Mutating a nanobody against a Shewanella DUF2384 domain-containing protein

Target, the DUF2384 domain-containing protein from Shewanella sp. SG41-4: MTTKDEFDALLINHDDVKKEVLALFNGRCDVALEWLKETRPQLMGVSPSSIIDTDKQRVLDLIFQIKTGDIS

Starting nanobody, numbered sequentially along the chain: QVQLVESGGGLVQPGGSLRLSCVASGFTFDYYTENWFRQAPGKEREFVAGVIDANDETYYADSVKGRFTVSRDDAKNTVYLQMNSLKPEDTGVYYCKRQGILRDIYLWGQGTQVTVSS

In silico complex, binder last:
Amino acid sequence: MTTKDEFDALLINHDDVKKEVLALFNGRCDVALEWLKETRPQLMGVSPSSIIDTDKQRVLDLIFQIKTGDIS
Amino acid sequence: QVQLVESGGGLVQPGGSLRLSCVASGFTFDYYTENWFRQAPGKEREFVAGVIDANDETYYADSVKGRFTVSRDDAKNTVYLQMNSLKPEDTGVYYCKRQGILRDIYLWGQGTQVTVSS
């Protein structure tokens, strides 16, 4: 499975998140996939990919916080 | 050594304009946001405006929409905040912050004072 195939499969029902993460990384799905798979302190130590299907709003909120520099 | 240095602050009358600069030197992040914050005496630091490195998409606090404009000049490694129609409520120390997106790393500038008074 290619990186693009994995990225597309992960976000098949999440066009909103897909649009947002690609915008953060200049359309680079390889870098976006890395971001989605890494555990994040802002998500209590889980990855965006692990909660995308059950709590997508937390992922969208994190992206907004990154855009506005409201994380640490 | 990486630094952000703000400049362009000053004393201005209500209705006036100022242009702030945030110059980055040294190592830079691969993917980042750059944001302007301000802090008035006795208040918490608040978001003003920001830009995404990758696509130049901009964001503004409601209190400054239509009056402030953020822009980038990549050749000078500088982010600007053009402030028009200034009000006394815009008074404060303005800071730039560069936030890594892929890595949870960030850098603050030291701030520049903006005073809007008659």

All structures and effects on binding were computed, and none was measured.

Candidate 1. Y59D+L102Y read as a probable large loss in predicted affinity against the starting design, the first baseline. In CDR2, Y59 had packed against and hydrogen-bonded to target K67. In CDR3, L102 had nestled among target F25, V31, E34 and W35, with its backbone bonded to target R40. The mutant could not be placed reliably, so lost aromatic packing and crowding by the new tyrosine both remained possible causes.

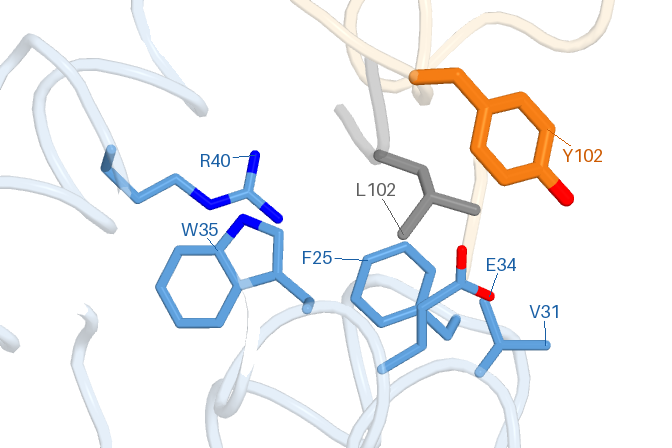
L102Y laid onto the earlier pose near target F25, V31, E34, W35 and R40, with the old side chain gray, the new one orange and target residues blue. In every panel, a dashed line is a polar contact in that particular model; some don't hold up in repeat predictions, and the text doesn't count them.

Candidate 2. In silico, Y31A+D104S lowered affinity sharply. The CDR1 residue Y31 had rested on target F25 and V31, while D104 in CDR3 had hydrogen-bonded to target Q42. The mutations removed a ring and a negative charge together, and no dependable pose emerged to show which mattered more.

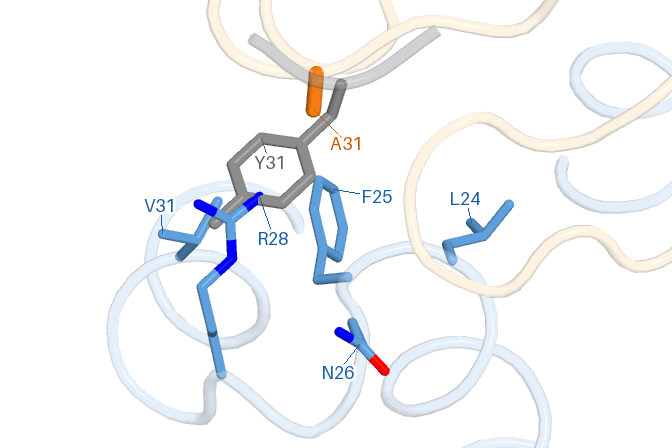
Y31A beside target L24, F25, N26, R28 and V31.

Candidate 3. F29W+D53S gave roughly the same predicted affinity as the baseline. Neither position, in CDR1 and CDR2 respectively, touched the target consistently before or after, which probably explained the tolerance. Binder N35 gained a hydrogen bond to the backbone of target K67, without evident benefit, and the pair was not kept.

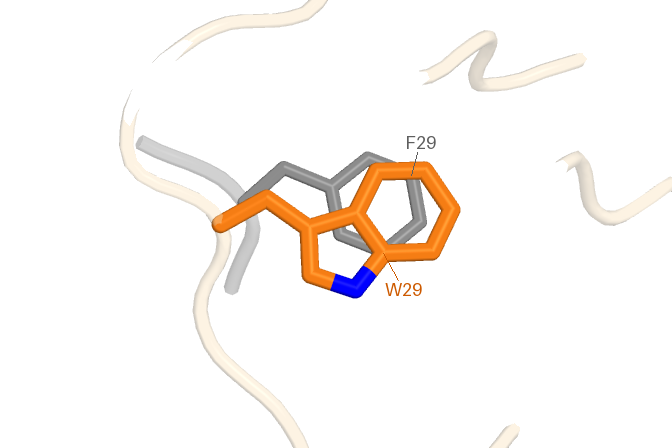
F29W, with no target residue close enough to draw.

Candidate 4. With K97Q in the binder's CDR3, modelled affinity decreased relative to the baseline. The lysine had donated hydrogen bonds to the backbone of target G69 and I71, in the loop ending the target chain. Glutamine can also donate, but it is shorter and uncharged, and the binding mode became uncertain. This suggested that the loop's carbonyls suited a long, positively charged side chain.

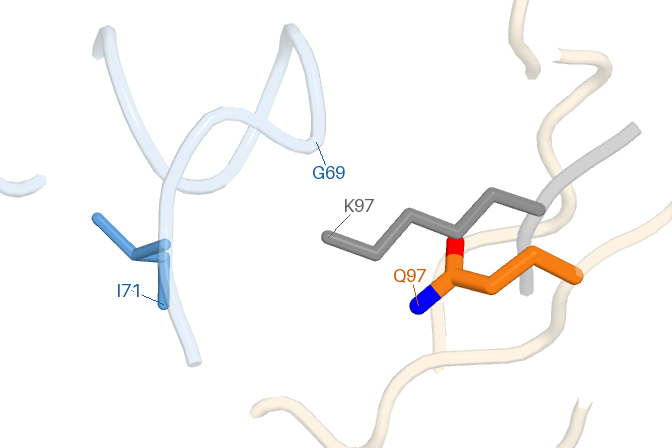
K97Q beside target G69 and I71.

Candidate 5. According to the model, Q99L appeared to boost binding greatly, and it became the baseline. Q99 in CDR3 had leaned on target I71, whereas leucine reached both I71 and I66. A nonpolar side chain probably fitted these isoleucines better than an amide, which is costly to shield from water. Binder D104 also traded its hydrogen bond to target Q42 for a salt bridge with target R40. Binder T33 and L102 lost their packing on target K67 and E34, respectively.

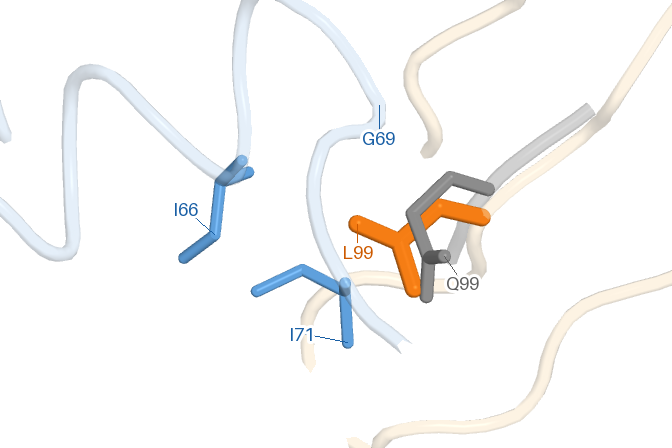
Q99L beside target I66, G69 and I71.

Candidate 6. Once the binder acquired T33Q, the complex was predicted to be much less stable. T33 in CDR1 had packed against target I66, in a helix, and hydrogen-bonded to its backbone. Such a close approach probably suited a short hydroxyl-bearing residue and left little room for glutamine, although the mutant's pose was too uncertain to confirm a clash.

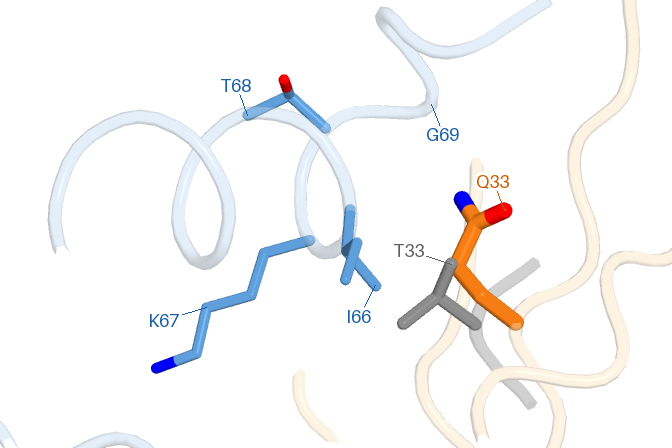
T33Q beside target I66, K67, T68 and G69.

Candidate 7. The computed verdict on L99P was a probable steep loss in affinity. Leucine had spanned target I66 and I71, and with proline the model found no convincing complex. Proline is also nonpolar, but it has little reach, restricts the backbone and lacks an amide hydrogen, so it may have both uncovered the isoleucines and distorted CDR3.

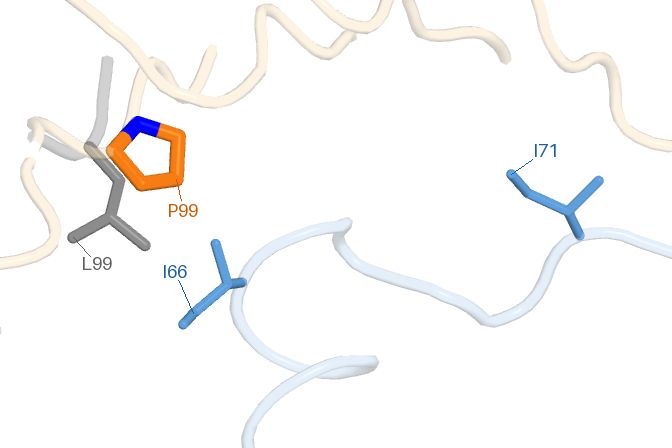
L99P beside target I66 and I71.

Candidate 8. In silico, Y31D reduced affinity severely. In this baseline, binder Y31 covered target F25 and V31 and also hydrogen-bonded to target R28. Aspartate could in principle have paired with that arginine, yet no reliable pose formed. A small charged group was probably a poor substitute for a ring on this nonpolar patch.

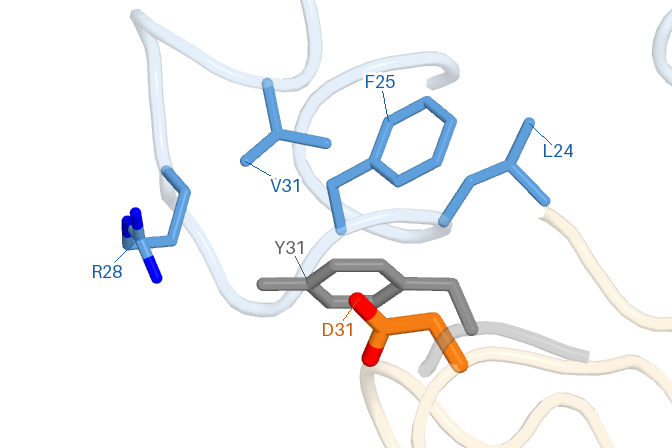
Y31D laid onto the earlier pose near target L24, F25, R28 and V31.

Candidate 9. Y59R led to a predicted affinity loss. Where the CDR2 tyrosine had packed against and hydrogen-bonded to target K67, arginine only grazed target F64, K67 and T68. Binder E57 picked up a salt bridge to that lysine, while binder L102 lost its backbone bond to target R40. Replacing a flat ring with a positive charge beside a lysine was the likely drawback.

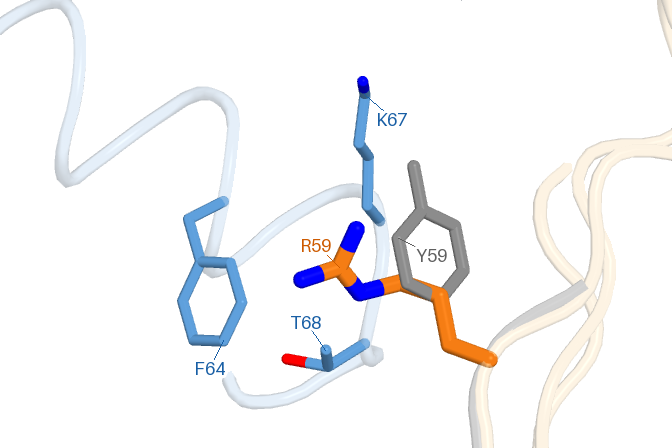
Y59R beside target F64, K67 and T68.

Candidate 10. With Y31I on the binder, computed affinity fell far below the baseline. Isoleucine kept the position hydrophobic, but it offered neither tyrosine's broad face for target F25 and V31 nor its hydroxyl for target R28. The complex could not be modelled with confidence, suggesting that nonpolar character alone was insufficient here.

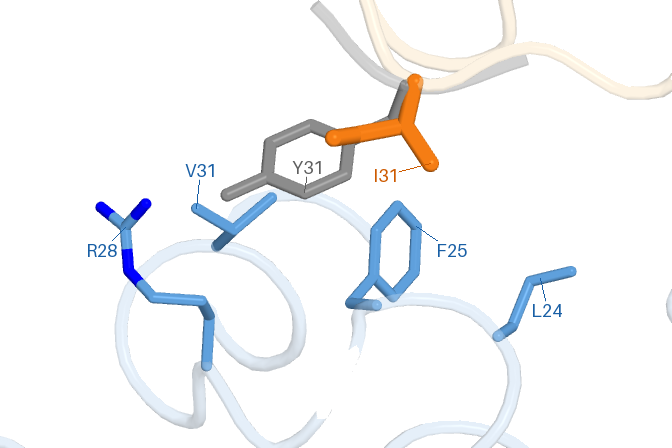
Y31I beside target L24, F25, R28 and V31.

Candidate 11. In the predictions, R103K appeared to be neutral, and the baseline stayed unchanged. R103 in CDR3 had formed a salt bridge with target E34, whereas lysine made no lasting contact. The bridge evidently contributed little, as often happens when water competes for both charges.

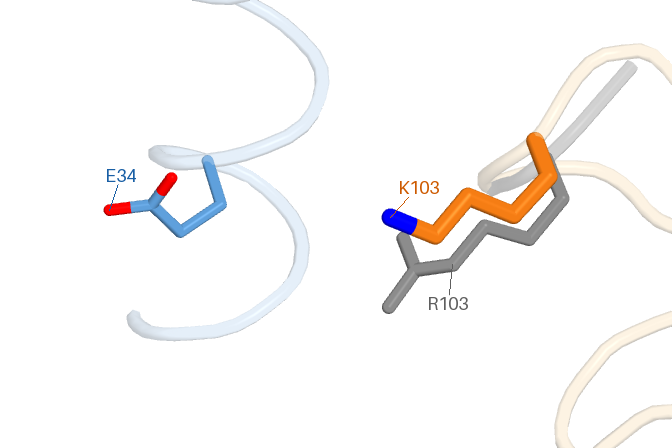
R103K beside target E34.

Candidate 12. Given E57S+Y106D, the complex was expected to be less stable. E57 in CDR2 had only brushed target K67, and serine lost that touch. Y106 in CDR3 had packed against target S72, while aspartate merely skimmed target I71. Losing the ring looked the larger change, but neither mutation was tested alone.

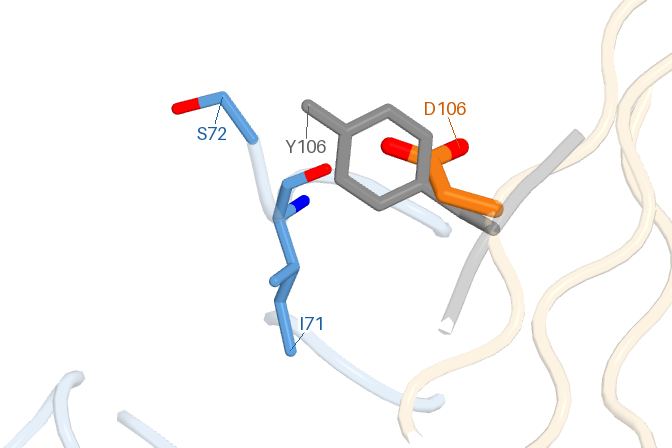
Y106D beside target I71 and S72.

Candidate 13. Y31M+K97D came out as a probable large drop in predicted affinity, with no trustworthy pose. Methionine replaced the binder ring that had met target F25, V31 and R28. Aspartate put a negative charge where lysine had bonded to the backbone of target G69 and I71, and it could not donate to those carbonyls. Other single mutations at both positions had already fared poorly, so either could have been responsible.

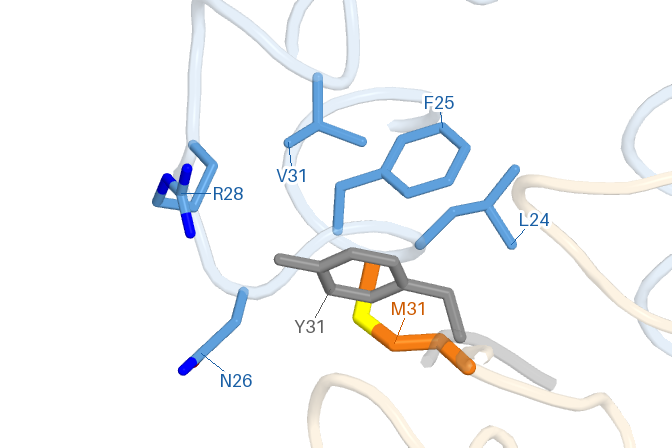
Y31M laid onto the earlier pose near target L24, F25, N26, R28 and V31.

Candidate 14. In silico, D56G+L99F raised affinity, and both mutations entered the baseline. Position 56 in CDR2 had no persistent target contact with either residue. F99 covered target I66 and I71, as leucine had, and binder D104 gained packing against target P41. The broader ring plausibly filled the nonpolar site better, though this pair did not separate its effect from the glycine's.

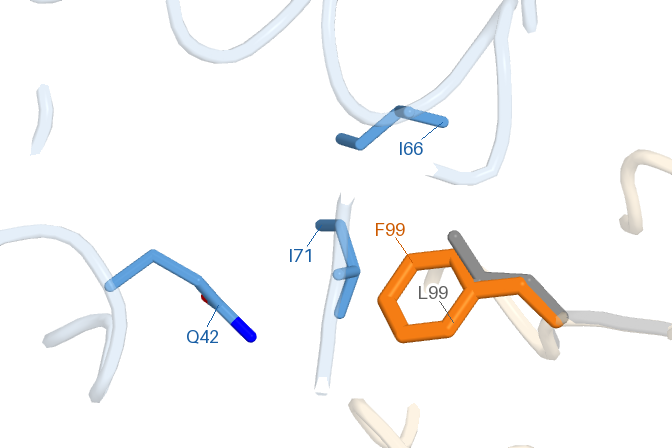
L99F beside target Q42, I66 and I71.

Candidate 15. I52L+F99L produced a loss in predicted affinity. In CDR2, I52 had touched target L24 and K67, but leucine retained only L24. L99 still met target I66 and I71, while binder D104 left target P41 and binder T33 regained target K67. The outcome was consistent with a preference for phenylalanine at 99, but the altered branching at 52 could also have contributed.

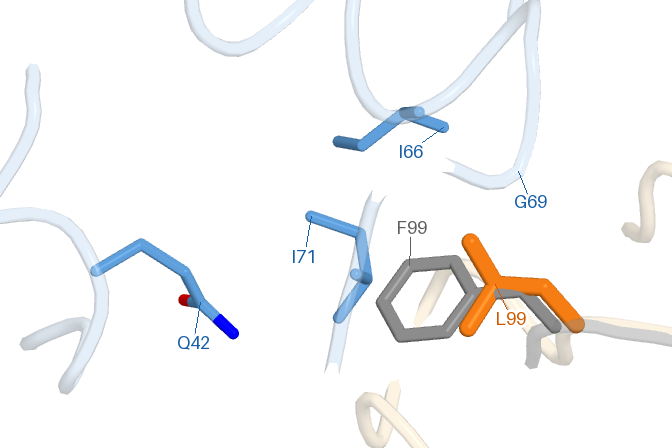
F99L beside target Q42, I66, G69 and I71.

Candidate 16. With I52V on the binder, modelled affinity about matched the baseline, and isoleucine was retained. The smaller valine kept target L24 and let go of target K67, while the backbone of binder I101 gained a hydrogen bond to target R40. Losing the lysine contact was therefore tolerable, and seemed unlikely to explain the previous candidate by itself.

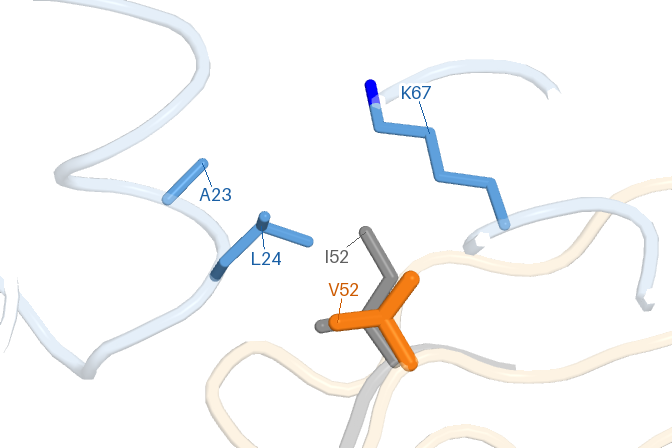
I52V beside target A23, L24 and K67.

Candidate 17. By the model's account, Y59W appeared to leave binding unchanged, and it was not adopted. Tryptophan preserved the packing on target K67 but lost tyrosine's hydrogen bond to that residue's backbone. Binder I101 again gained a backbone bond to target R40. Set beside Y59R, this suggested that an aromatic face against the lysine mattered more than the hydroxyl.

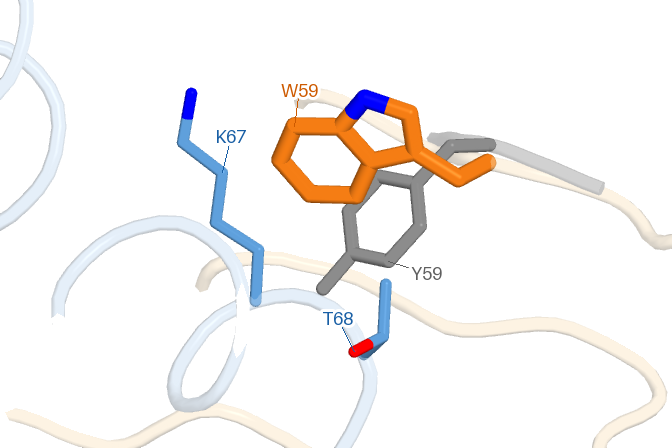
Y59W beside target K67 and T68.

Candidate 18. After the binder acquired G56D+R103S, the complex was predicted to be more stable, and this became the baseline. The first mutation restored the original CDR2 aspartate. Neither position held a regular target contact before or after, R103 having already lost its salt bridge in the preceding baseline. The backbone of binder I101 gained hydrogen bonds to target W35 and R40. CDR3 may have settled more closely, but the contacts did not reveal which mutation helped.

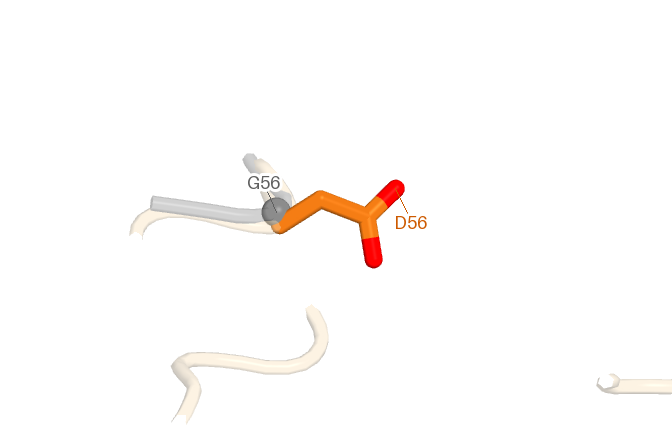
G56D, with no target residue close enough to draw.

Candidate 19. The reading for K97L+F99Y was a probable heavy loss in computed affinity. L97 packed against target G69 but could not reproduce lysine's bonds to the G69 and I71 backbone. Y99 stayed on target I66 and I71, adding a hydroxyl at a nonpolar site. Binder D104 and Y106 gained hydrogen bonds to target Q42, but binder I101 lost its bond to target W35, and binder L102 and D104 lost theirs to target R40. Removing the lysine fitted the earlier losses at 97, although the tyrosine's share remained unknown.

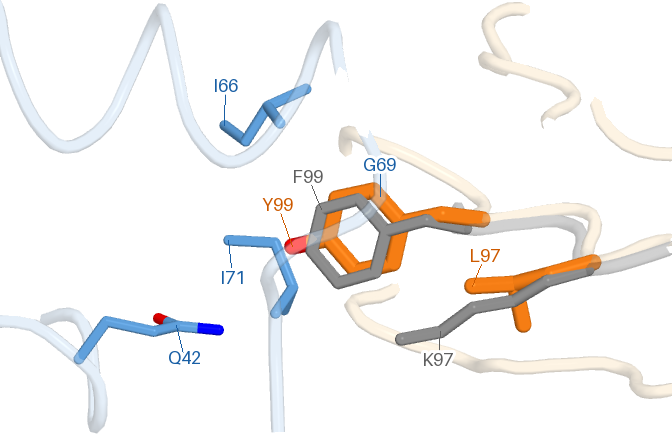
K97L+F99Y beside target Q42, I66, G69 and I71.

The best design overall was candidate 18, which differed from the start by Q99F+R103S. It had a confidently modelled interface and far better predicted binding than the starting nanobody.

Final sequence: QVQLVESGGGLVQPGGSLRLSCVASGFTFDYYTENWFRQAPGKEREFVAGVIDANDETYYADSVKGRFTVSRDDAKNTVYLQMNSLKPEDTGVYYCKRFGILSDIYLWGQGTQVTVSS

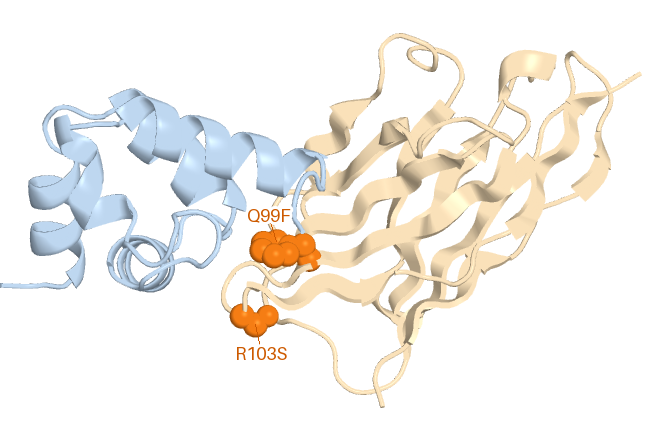
The whole final complex, with the target pale blue, the binder pale orange and the side chains that differ from the start as orange spheres.

For this target, the predictions favored a sizeable hydrophobic side chain at binder position 99, spanning target I66 and I71. Leucine was a large advance on glutamine, and phenylalanine featured in the best designs. They also favored tyrosine at 31 against target F25 and V31, a compact threonine at 33 against the target I66 backbone, lysine at 97 for the backbone of target G69 and I71, and tyrosine or tryptophan at 59 against target K67. Position 52 accepted isoleucine or valine on target L24.

The rest of the modelled interface was less directly tested. Binder I101 and L102 covered the target's nonpolar surface around F25 and bonded through their backbones to target R40, which also formed a salt bridge with binder D104. Binder Y106 lay on target I71 and S72, and framework F37 and F47 met target G69 and T68.

The predictions argued against removing the ring at binder position 31 or the lysine at 97, and against glutamine at 33, arginine at 59 or proline at 99. Binder positions 29, 53, 56 and 103, which made little or no contact, appeared the most open to change.